# Design review: a minibinder against HmoA

The target was the archaeal heme-degrading monooxygenase HmoA.

Target sequence: MINVGLYYKVKPGHEKDFESTFGNVVKLLKSGDTGFIDGKLYREVDDPSEYMIYTEWKDLESFEKFIKMKEYHETVDYGKTILETTPRHKIFGSSA

Starting binder sequence: SEEEEELERELRELEREYRENMRELRELYREYGVDPSSPKLPPEALQKIFSAIFYLMMLSAMIQSVRRRLREVRRQ

Modelled complex:
Amino acid sequence: MINVGLYYKVKPGHEKDFESTFGNVVKLLKSGDTGFIDGKLYREVDDPSEYMIYTEWKDLESFEKFIKMKEYHETVDYGKTILETTPRHKIFGSSA
Amino acid sequence: SEEEEELERELRELEREYRENMRELRELYREYGVDPSSPKLPPEALQKIFSAIFYLMMLSAMIQSVRRRLREVRRQ
């Protein structure tokens, strides 16, 4: 088991959306066969726009495999989202 | 409507941010020579790349949420 920490500064006014979205992203990661175990969101006491995310992974091999394959998966998911709203829009820039 | 226009503006902003961050992720992949067969990555590369990936997942989920709300507004 390994732990990976992430740090983000969220644009003012987007804090609630970030917090609710985090839960959905964790559920998505848990539903995959990626070796992701869990994620926790922490907000800075002194600066409410600053967040730390603590993630747990089965092992380094699973984490590295996820990293190497992620652009492929993200391109597919983003393409589905784009196609619903922009008929003439092609995702050349986002599909690598 | 005013609500519809606001959601459309938010959606365009999120989509622009997604494209910018996706471009940055591709640049990181190129910088470190990342593909499914590449050698093991240094810890700092793993951290930078994962941070970018996770943020893109967050943006994707926010875009989907705004699109859902936009569809509801347009049905009324």

All structures and binding effects here are model predictions, and experiments might show otherwise.

## The second helix and the face around target V25

The first candidate made four substitutions in the starting binder: Y29R, K40P, S51H and M57L. Y29 had touched target I67 and E71, K40 target E64, S51 target Y8, and M57 target V25, L28 and L29. Predicted recognition of the target improved, and this became the template, the design on which further substitutions were made.

H51 packed against target L6 and Y8 and hydrogen-bonded to the Y7 backbone, while L57 met target V25, Y72, T75 and V76. R29 bonded to the backbone of target I67 and M69, and P40 made little contact. A fuller grip on the target's strand may have helped, but no substitution was tested separately.

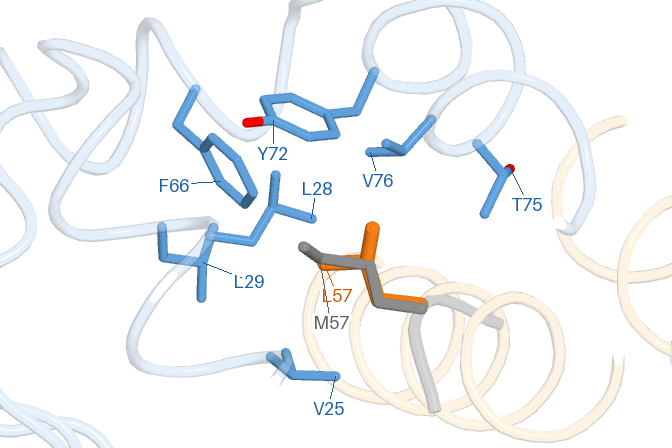
M57L near target V25, Y72, T75 and V76, with the old side chain gray, the new one orange and target residues blue. Throughout, dashed lines are the polar contacts of just the one model drawn; only those that persist from model to model count as bonds in the text.

A61G removed a methyl group that had grazed target T21 and V25. It rendered the binder more potent in the predictions and entered the template. G61 only brushed target T21, but binder E10 gained contact with target H14, M62 with target F18, and R69 formed a salt bridge with target D17. Although a few contacts elsewhere were lost, the smaller residue probably let the helix settle closer to this patch.

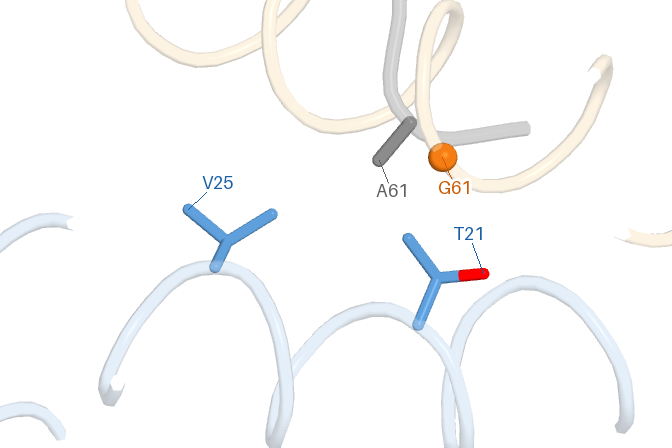
A61G beside target T21 and V25.

The next candidate combined F50I, Y55T and G61W. F50 had filled a pocket of target V4, L6, T55, W57, F63, F66 and I67, while Y55 lay against target Y8 and G61 near target T21. This variant was predicted to bind far worse and was dropped. I50 no longer reached target T55, F66 or I67, binder T55 hydrogen-bonded to target Y8, and W61 rested on target T21 and N24. An underfilled pocket and bulk at position 61 were both plausible causes.

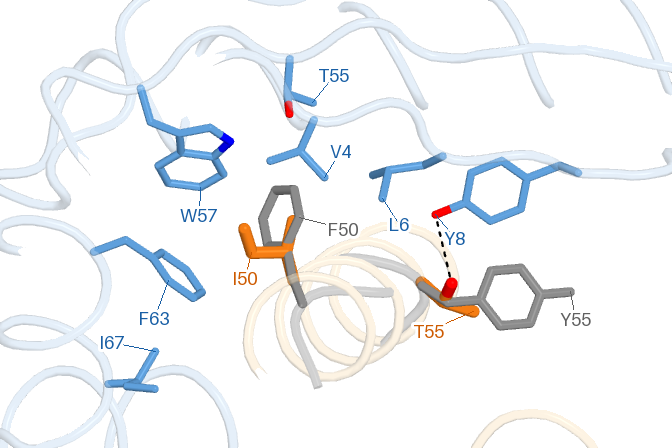
F50I and Y55T among target V4, L6, Y8, W57 and F63.

## The connecting loop and the hydrophobic pockets

D35T changed a binder loop residue that had only skimmed target K68. Modelled recognition was about equal to that of the template, which was retained. Threonine made the same marginal contact, suggesting that the negative charge had contributed little.

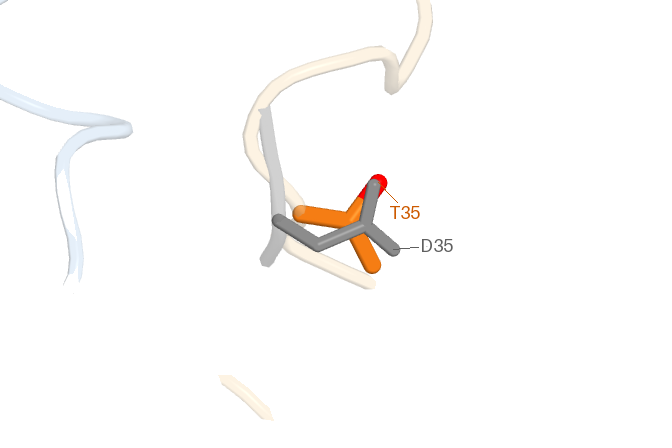
D35T, with no target residue near enough to be drawn.

S38K, F54L, S60R and M62L came together. The S38 backbone had bonded to target K68, and F54 had nestled among target L6, Y8, F22, V25, L29 and I53. S60 had grazed target Y78, and M62 had covered target H14, D17, F18 and T21. The set made the binder far less potent by prediction and was discarded. No reliable bound arrangement emerged, so the loss of the F54 ring from its hydrophobic pocket was only a suspected cause.

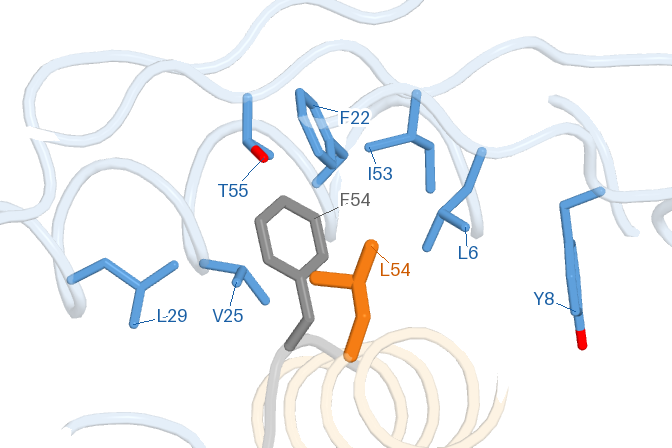
F54L among target L6, Y8, F22, V25 and L29.

F50L, M62Y and S65A altered the phenylalanine beside target W57, the methionine over target F18, and a serine that just reached target D17. Computed binding was weaker, and the template stood. L50 lost target T55 and F66, Y62 kept only target D17, now with a hydrogen bond, and A65 had no steady partner. The binder shifted and lost its R69 salt bridge, perhaps because two hydrophobic patches fitted less well.

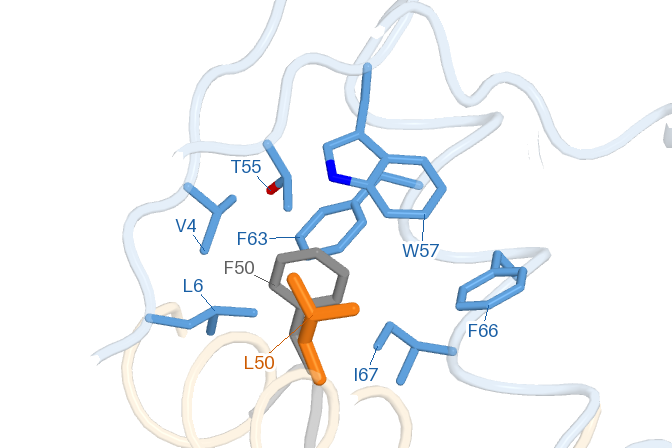
F50L with target L6, T55, W57, F63 and F66.

D35K reversed the charge of the loop residue at the fringe of target K68. Predicted recognition was essentially unchanged, and D35 stayed. Lysine also made only glancing contact, which supported the view that charge mattered little here.

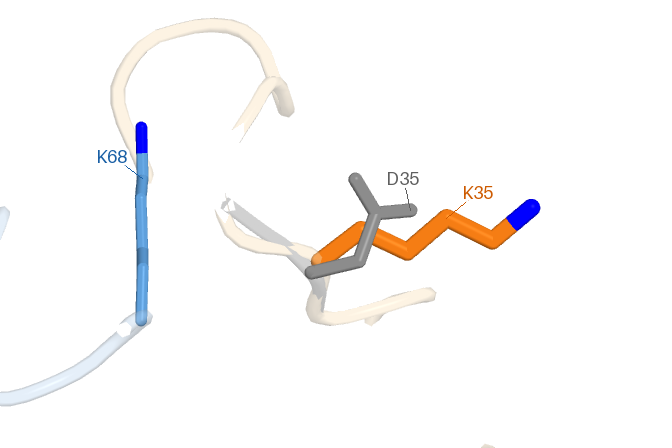
D35K beside target K68.

Another candidate carried E15K, M22L, P36N and F50H. E15 had lacked a steady partner, M22 had touched target V76 and D77, P36 had brushed target K68, and F50 had occupied its pocket. These substitutions lowered the expected binding potency and were not kept. K15 reached target L83, L22 retained target V76, and N36 met target M69. H50 hydrogen-bonded to target T55 but lost target F66. A smaller, polar ring may have suited this largely nonpolar pocket poorly despite the added bond.

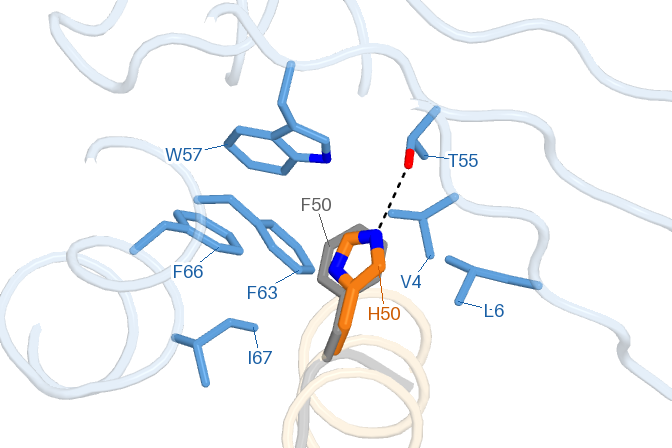
F50H among target T55, W57, F63, F66 and I67.

Y18L, F54I, L57K and M58Y followed. Y18 had bonded to the backbone of target V76, F54 had filled the pocket at target F22, L57 had touched target V25, and M58 had lain on target F18, T21, F22 and V25. The candidate bound far worse in the model and was set aside.

The binder shifted, and I54 kept only target Y8, V25 and I53. Y58 moved toward target V10, K11 and H14, K57 formed a salt bridge with target E71, and L18 met target I82 and L83. The new contacts apparently could not replace the lost central packing.

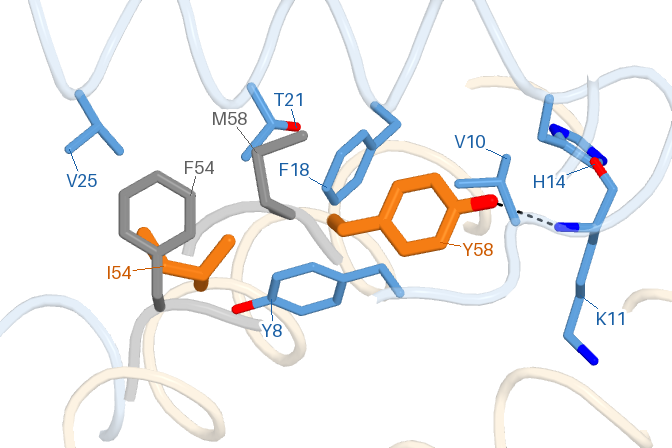
F54I and M58Y with target Y8, K11, H14, F18 and V25.

## The patch around target H14 and the strand at Y8

M62F alone replaced the methionine spanning target H14, D17, F18 and T21. Predicted recognition was poorer than in the template, so M62 remained. F62 touched only target F18 and T21, and the binder shifted, separating E10 from target H14 and breaking the salt bridge from E13 to target K11. As tyrosine had also suggested, a flexible chain seemed to fit this surface better than a rigid ring.

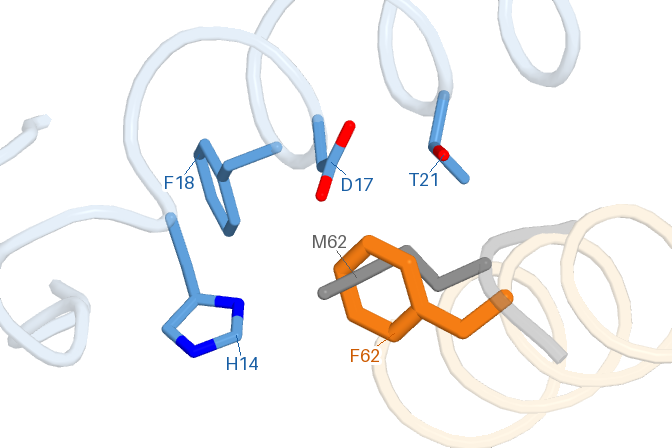
M62F against target H14, D17, F18 and T21.

Y18W, P36N and Y55E replaced residues that had, respectively, bonded to target V76, skimmed target K68 and leaned on target Y8. They left the binder far less potent in the calculations and were dropped. W18 had no stable contact, N36 remained peripheral, and E55 gained a hydrogen bond to target Y8. Binder H51, however, lost its hold on target Y7 and Y8, so the nearby carboxylate may have disturbed the strand contacts.

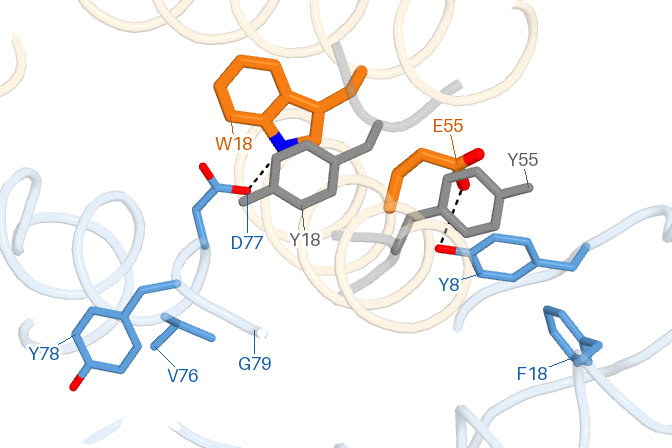
Y18W and Y55E with target Y8, F18, V76 and Y78.

E15Q, Y18H and L57I changed a residue with no steady contact, the tyrosine bonded to target V76, and the leucine on target V25. Binding was predicted to be about the same, and the template was retained. Q15 stayed free, H18 only grazed target V76, and I57 kept target V25. The Y18 hydrogen bond appeared dispensable, although a new salt bridge from binder R29 to target E74 may have compensated.

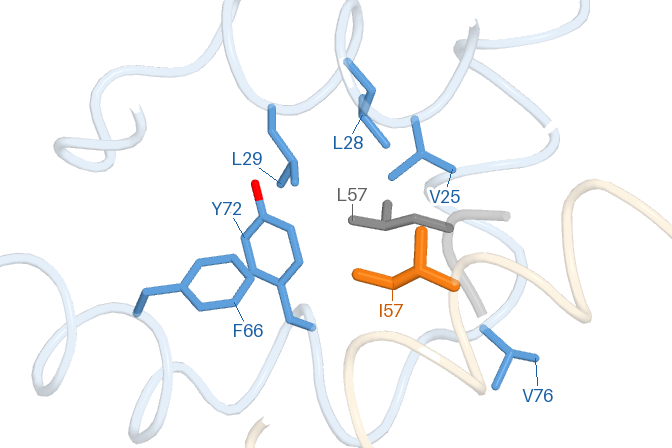
L57I near target V25, L28 and L29.

The next set was E10S, F50Y, Y55K and M58E. E10 had sat against target H14 near the like-charged target D17, F50 in its pocket, Y55 on target Y8, and M58 on the patch around target F22. Computed recognition was far poorer, and none was adopted. There was no dependable complex to inspect, though placing a charge on the nonpolar surface under position 58 was a plausible penalty.

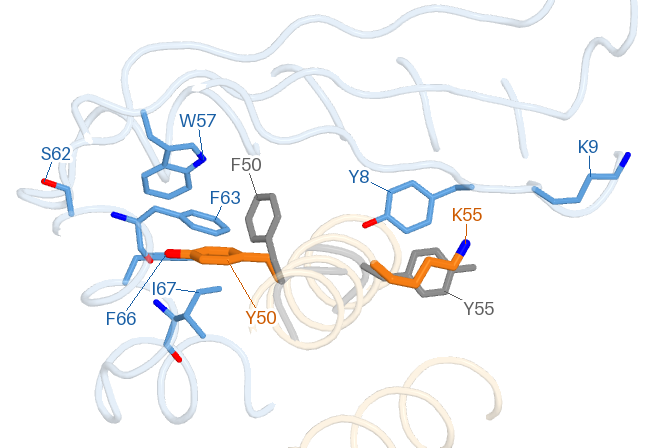
F50Y and Y55K laid onto the template's pose, with target Y8, K9, W57 and F63.

E10M, E13K, F54A and Y55P changed the glutamate on target H14, the glutamate paired with target K11, and two rings touching target Y8. They sharply reduced predicted potency, leaving the template in place. The binder could not be placed with confidence. On chemical grounds, alanine would have left a pocket mostly empty, and proline could have distorted the second helix.

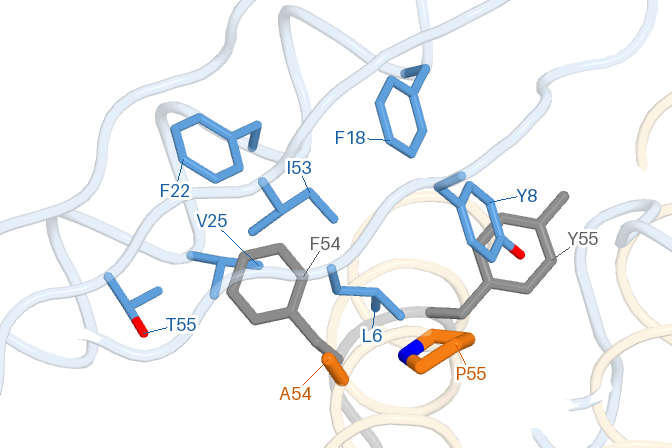
F54A and Y55P among target L6, Y8, F22 and V25.

## The flanks of the interface and the central helix

L46F, L57V and R69P all lay in the binder's second helix. L46 had contacted target F63, E64 and I67, L57 had touched target V25, and R69 had paired with target D17. This candidate was expected to bind far worse and was discarded. With no trustworthy pose, contacts could not explain the result, but proline removed the salt-bridging side chain and may have disrupted the helix.

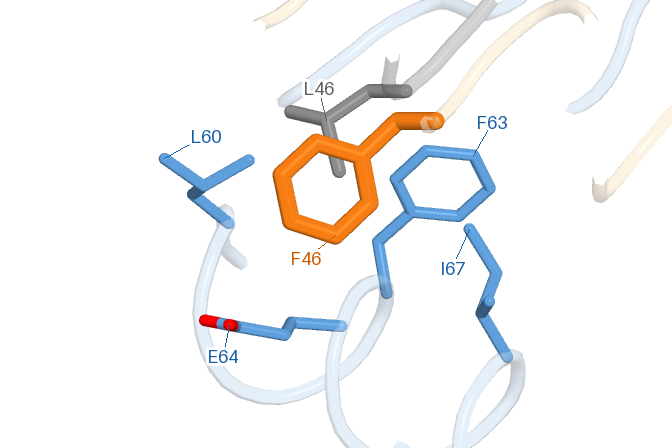
L46F beside target L60, F63, E64 and I67.

E10D, E15R and Q64R altered the glutamate on target H14, another without a steady partner, and a glutamine skimming target Y78. Modelled recognition roughly matched that of the template, which was kept. D10 still touched target H14, and R15 remained free. R64 lay against target L83 and E84 and bonded to the L83 backbone, suggesting that extra contacts on this rim were worth little.

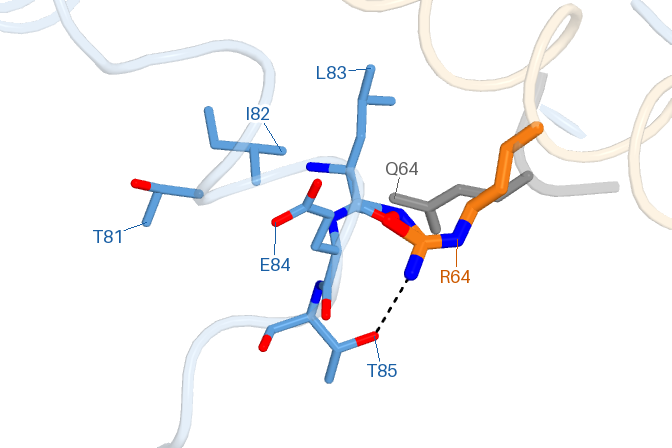
Q64R near target I82, L83 and E84.

L14I, M22F, L46R and Q64E were tried together. L14 had touched target H14, M22 target V76 and D77, L46 the helix around target E64, and Q64, faintly, target Y78. They left predicted potency about where it was and were not carried forward. In a shifted pose, I14 kept its partner, F22 grazed target T75, and E64 had no steady contact. R46 retained the leucine's contacts, reached target L60 and formed a salt bridge with target E64, its long aliphatic stem probably standing in for leucine.

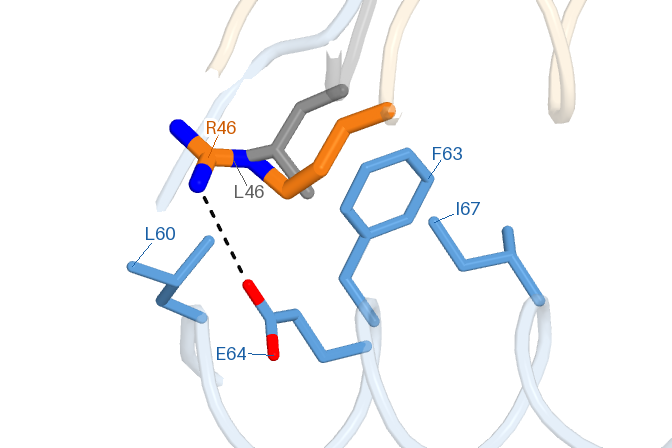
L46R with target L60, F63, E64 and I67.

E10K, E17D and Y55G came next. E10 had rested on target H14 close to target D17, E17 had made no steady contact, and Y55 had lain against target Y8. This variant was predicted to bind better and became the template.

K10 kept target H14 and hydrogen-bonded to the backbone of target G13. Binder D17 took over the salt bridge to target K11 from E13, which now bonded to target H14. G55 preserved the backbone hydrogen bond to target Y8. Relief of repulsion from target D17 may have helped, although the three effects were not separated.

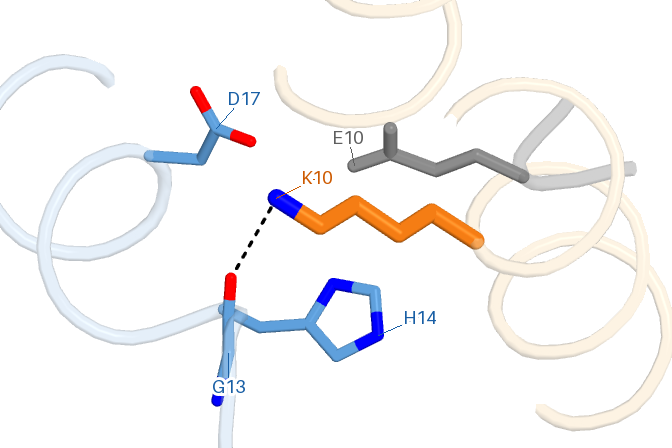
E10K beside target G13, H14 and D17.

R29Q, F50Y, G55D and Q64Y were made on that template. R29 had lacked a steady contact, F50 had filled its pocket, G55 had bonded to target Y8, and Q64 had brushed target Y78. Predicted recognition was poorer, and the template stood.

Q29 met target H73, and Y64 met target G79 and L83. Y50 kept the pocket contacts and hydrogen-bonded to target T55 and W57, while D55 added a bond to target Y8. However, H51 lost its backbone bond to target Y8, F54 lost target L29, and S60 lost target Y78. Burying the new polar groups may have cost more than their bonds returned.

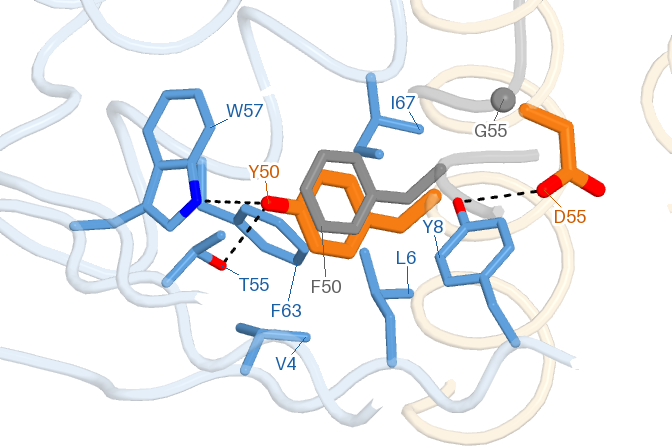
F50Y and G55D among target Y8, T55, W57 and F63.

## The interface as a whole

The best design carried E10K, E17D, Y29R, K40P, S51H, Y55G, M57L and A61G. It was predicted to bind far better than the starting binder, with a confidently modelled interface.

Final binder sequence: SEEEEELERKLRELERDYRENMRELRELRREYGVDPSSPPLPPEALQKIFHAIFGLLMLSGMIQSVRRRLREVRRQ

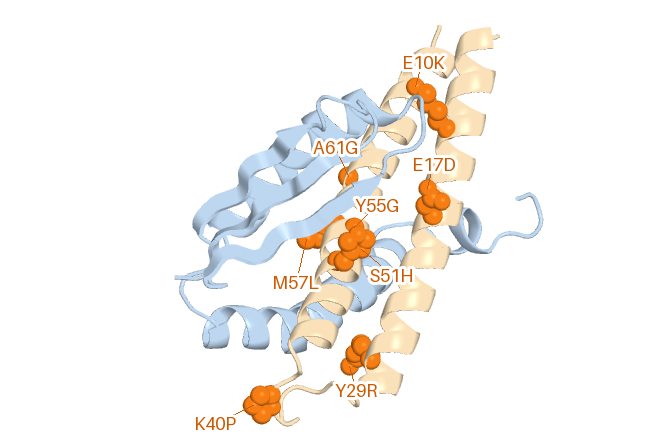
The final complex, with the target pale blue, the binder pale orange and side chains that differ from the start as orange spheres.

The predictions favored a hydrophobic face on the binder's second helix: F50 in the pocket by target W57 and F63, F54 between target L6 and F22, and flexible M58 and M62 over target F18 and T21. Every candidate that altered one of these fared worse, although only M62F was tested alone. Glycine was preferred to alanine at 61, leucine or isoleucine served at 57, and position 46 accepted leucine or arginine.

Around that core, the favored design held the target strand at Y7 and Y8 through H51 and the backbone of residue 55, which needed no side chain. It placed binder K10 and R69 toward the patch containing target D17, and an acidic residue opposite target K11. Loop position 35 tolerated both replacements tried.

The predictions argued against smaller or more polar residues at 50 and 54, aromatic rings at 58, 61 and 62, charge at 55 or 58, and proline within the second helix, with most of that evidence coming from combined substitutions. Added hydrogen bonds and rim contacts did not rescue predicted binding when central packing was lost.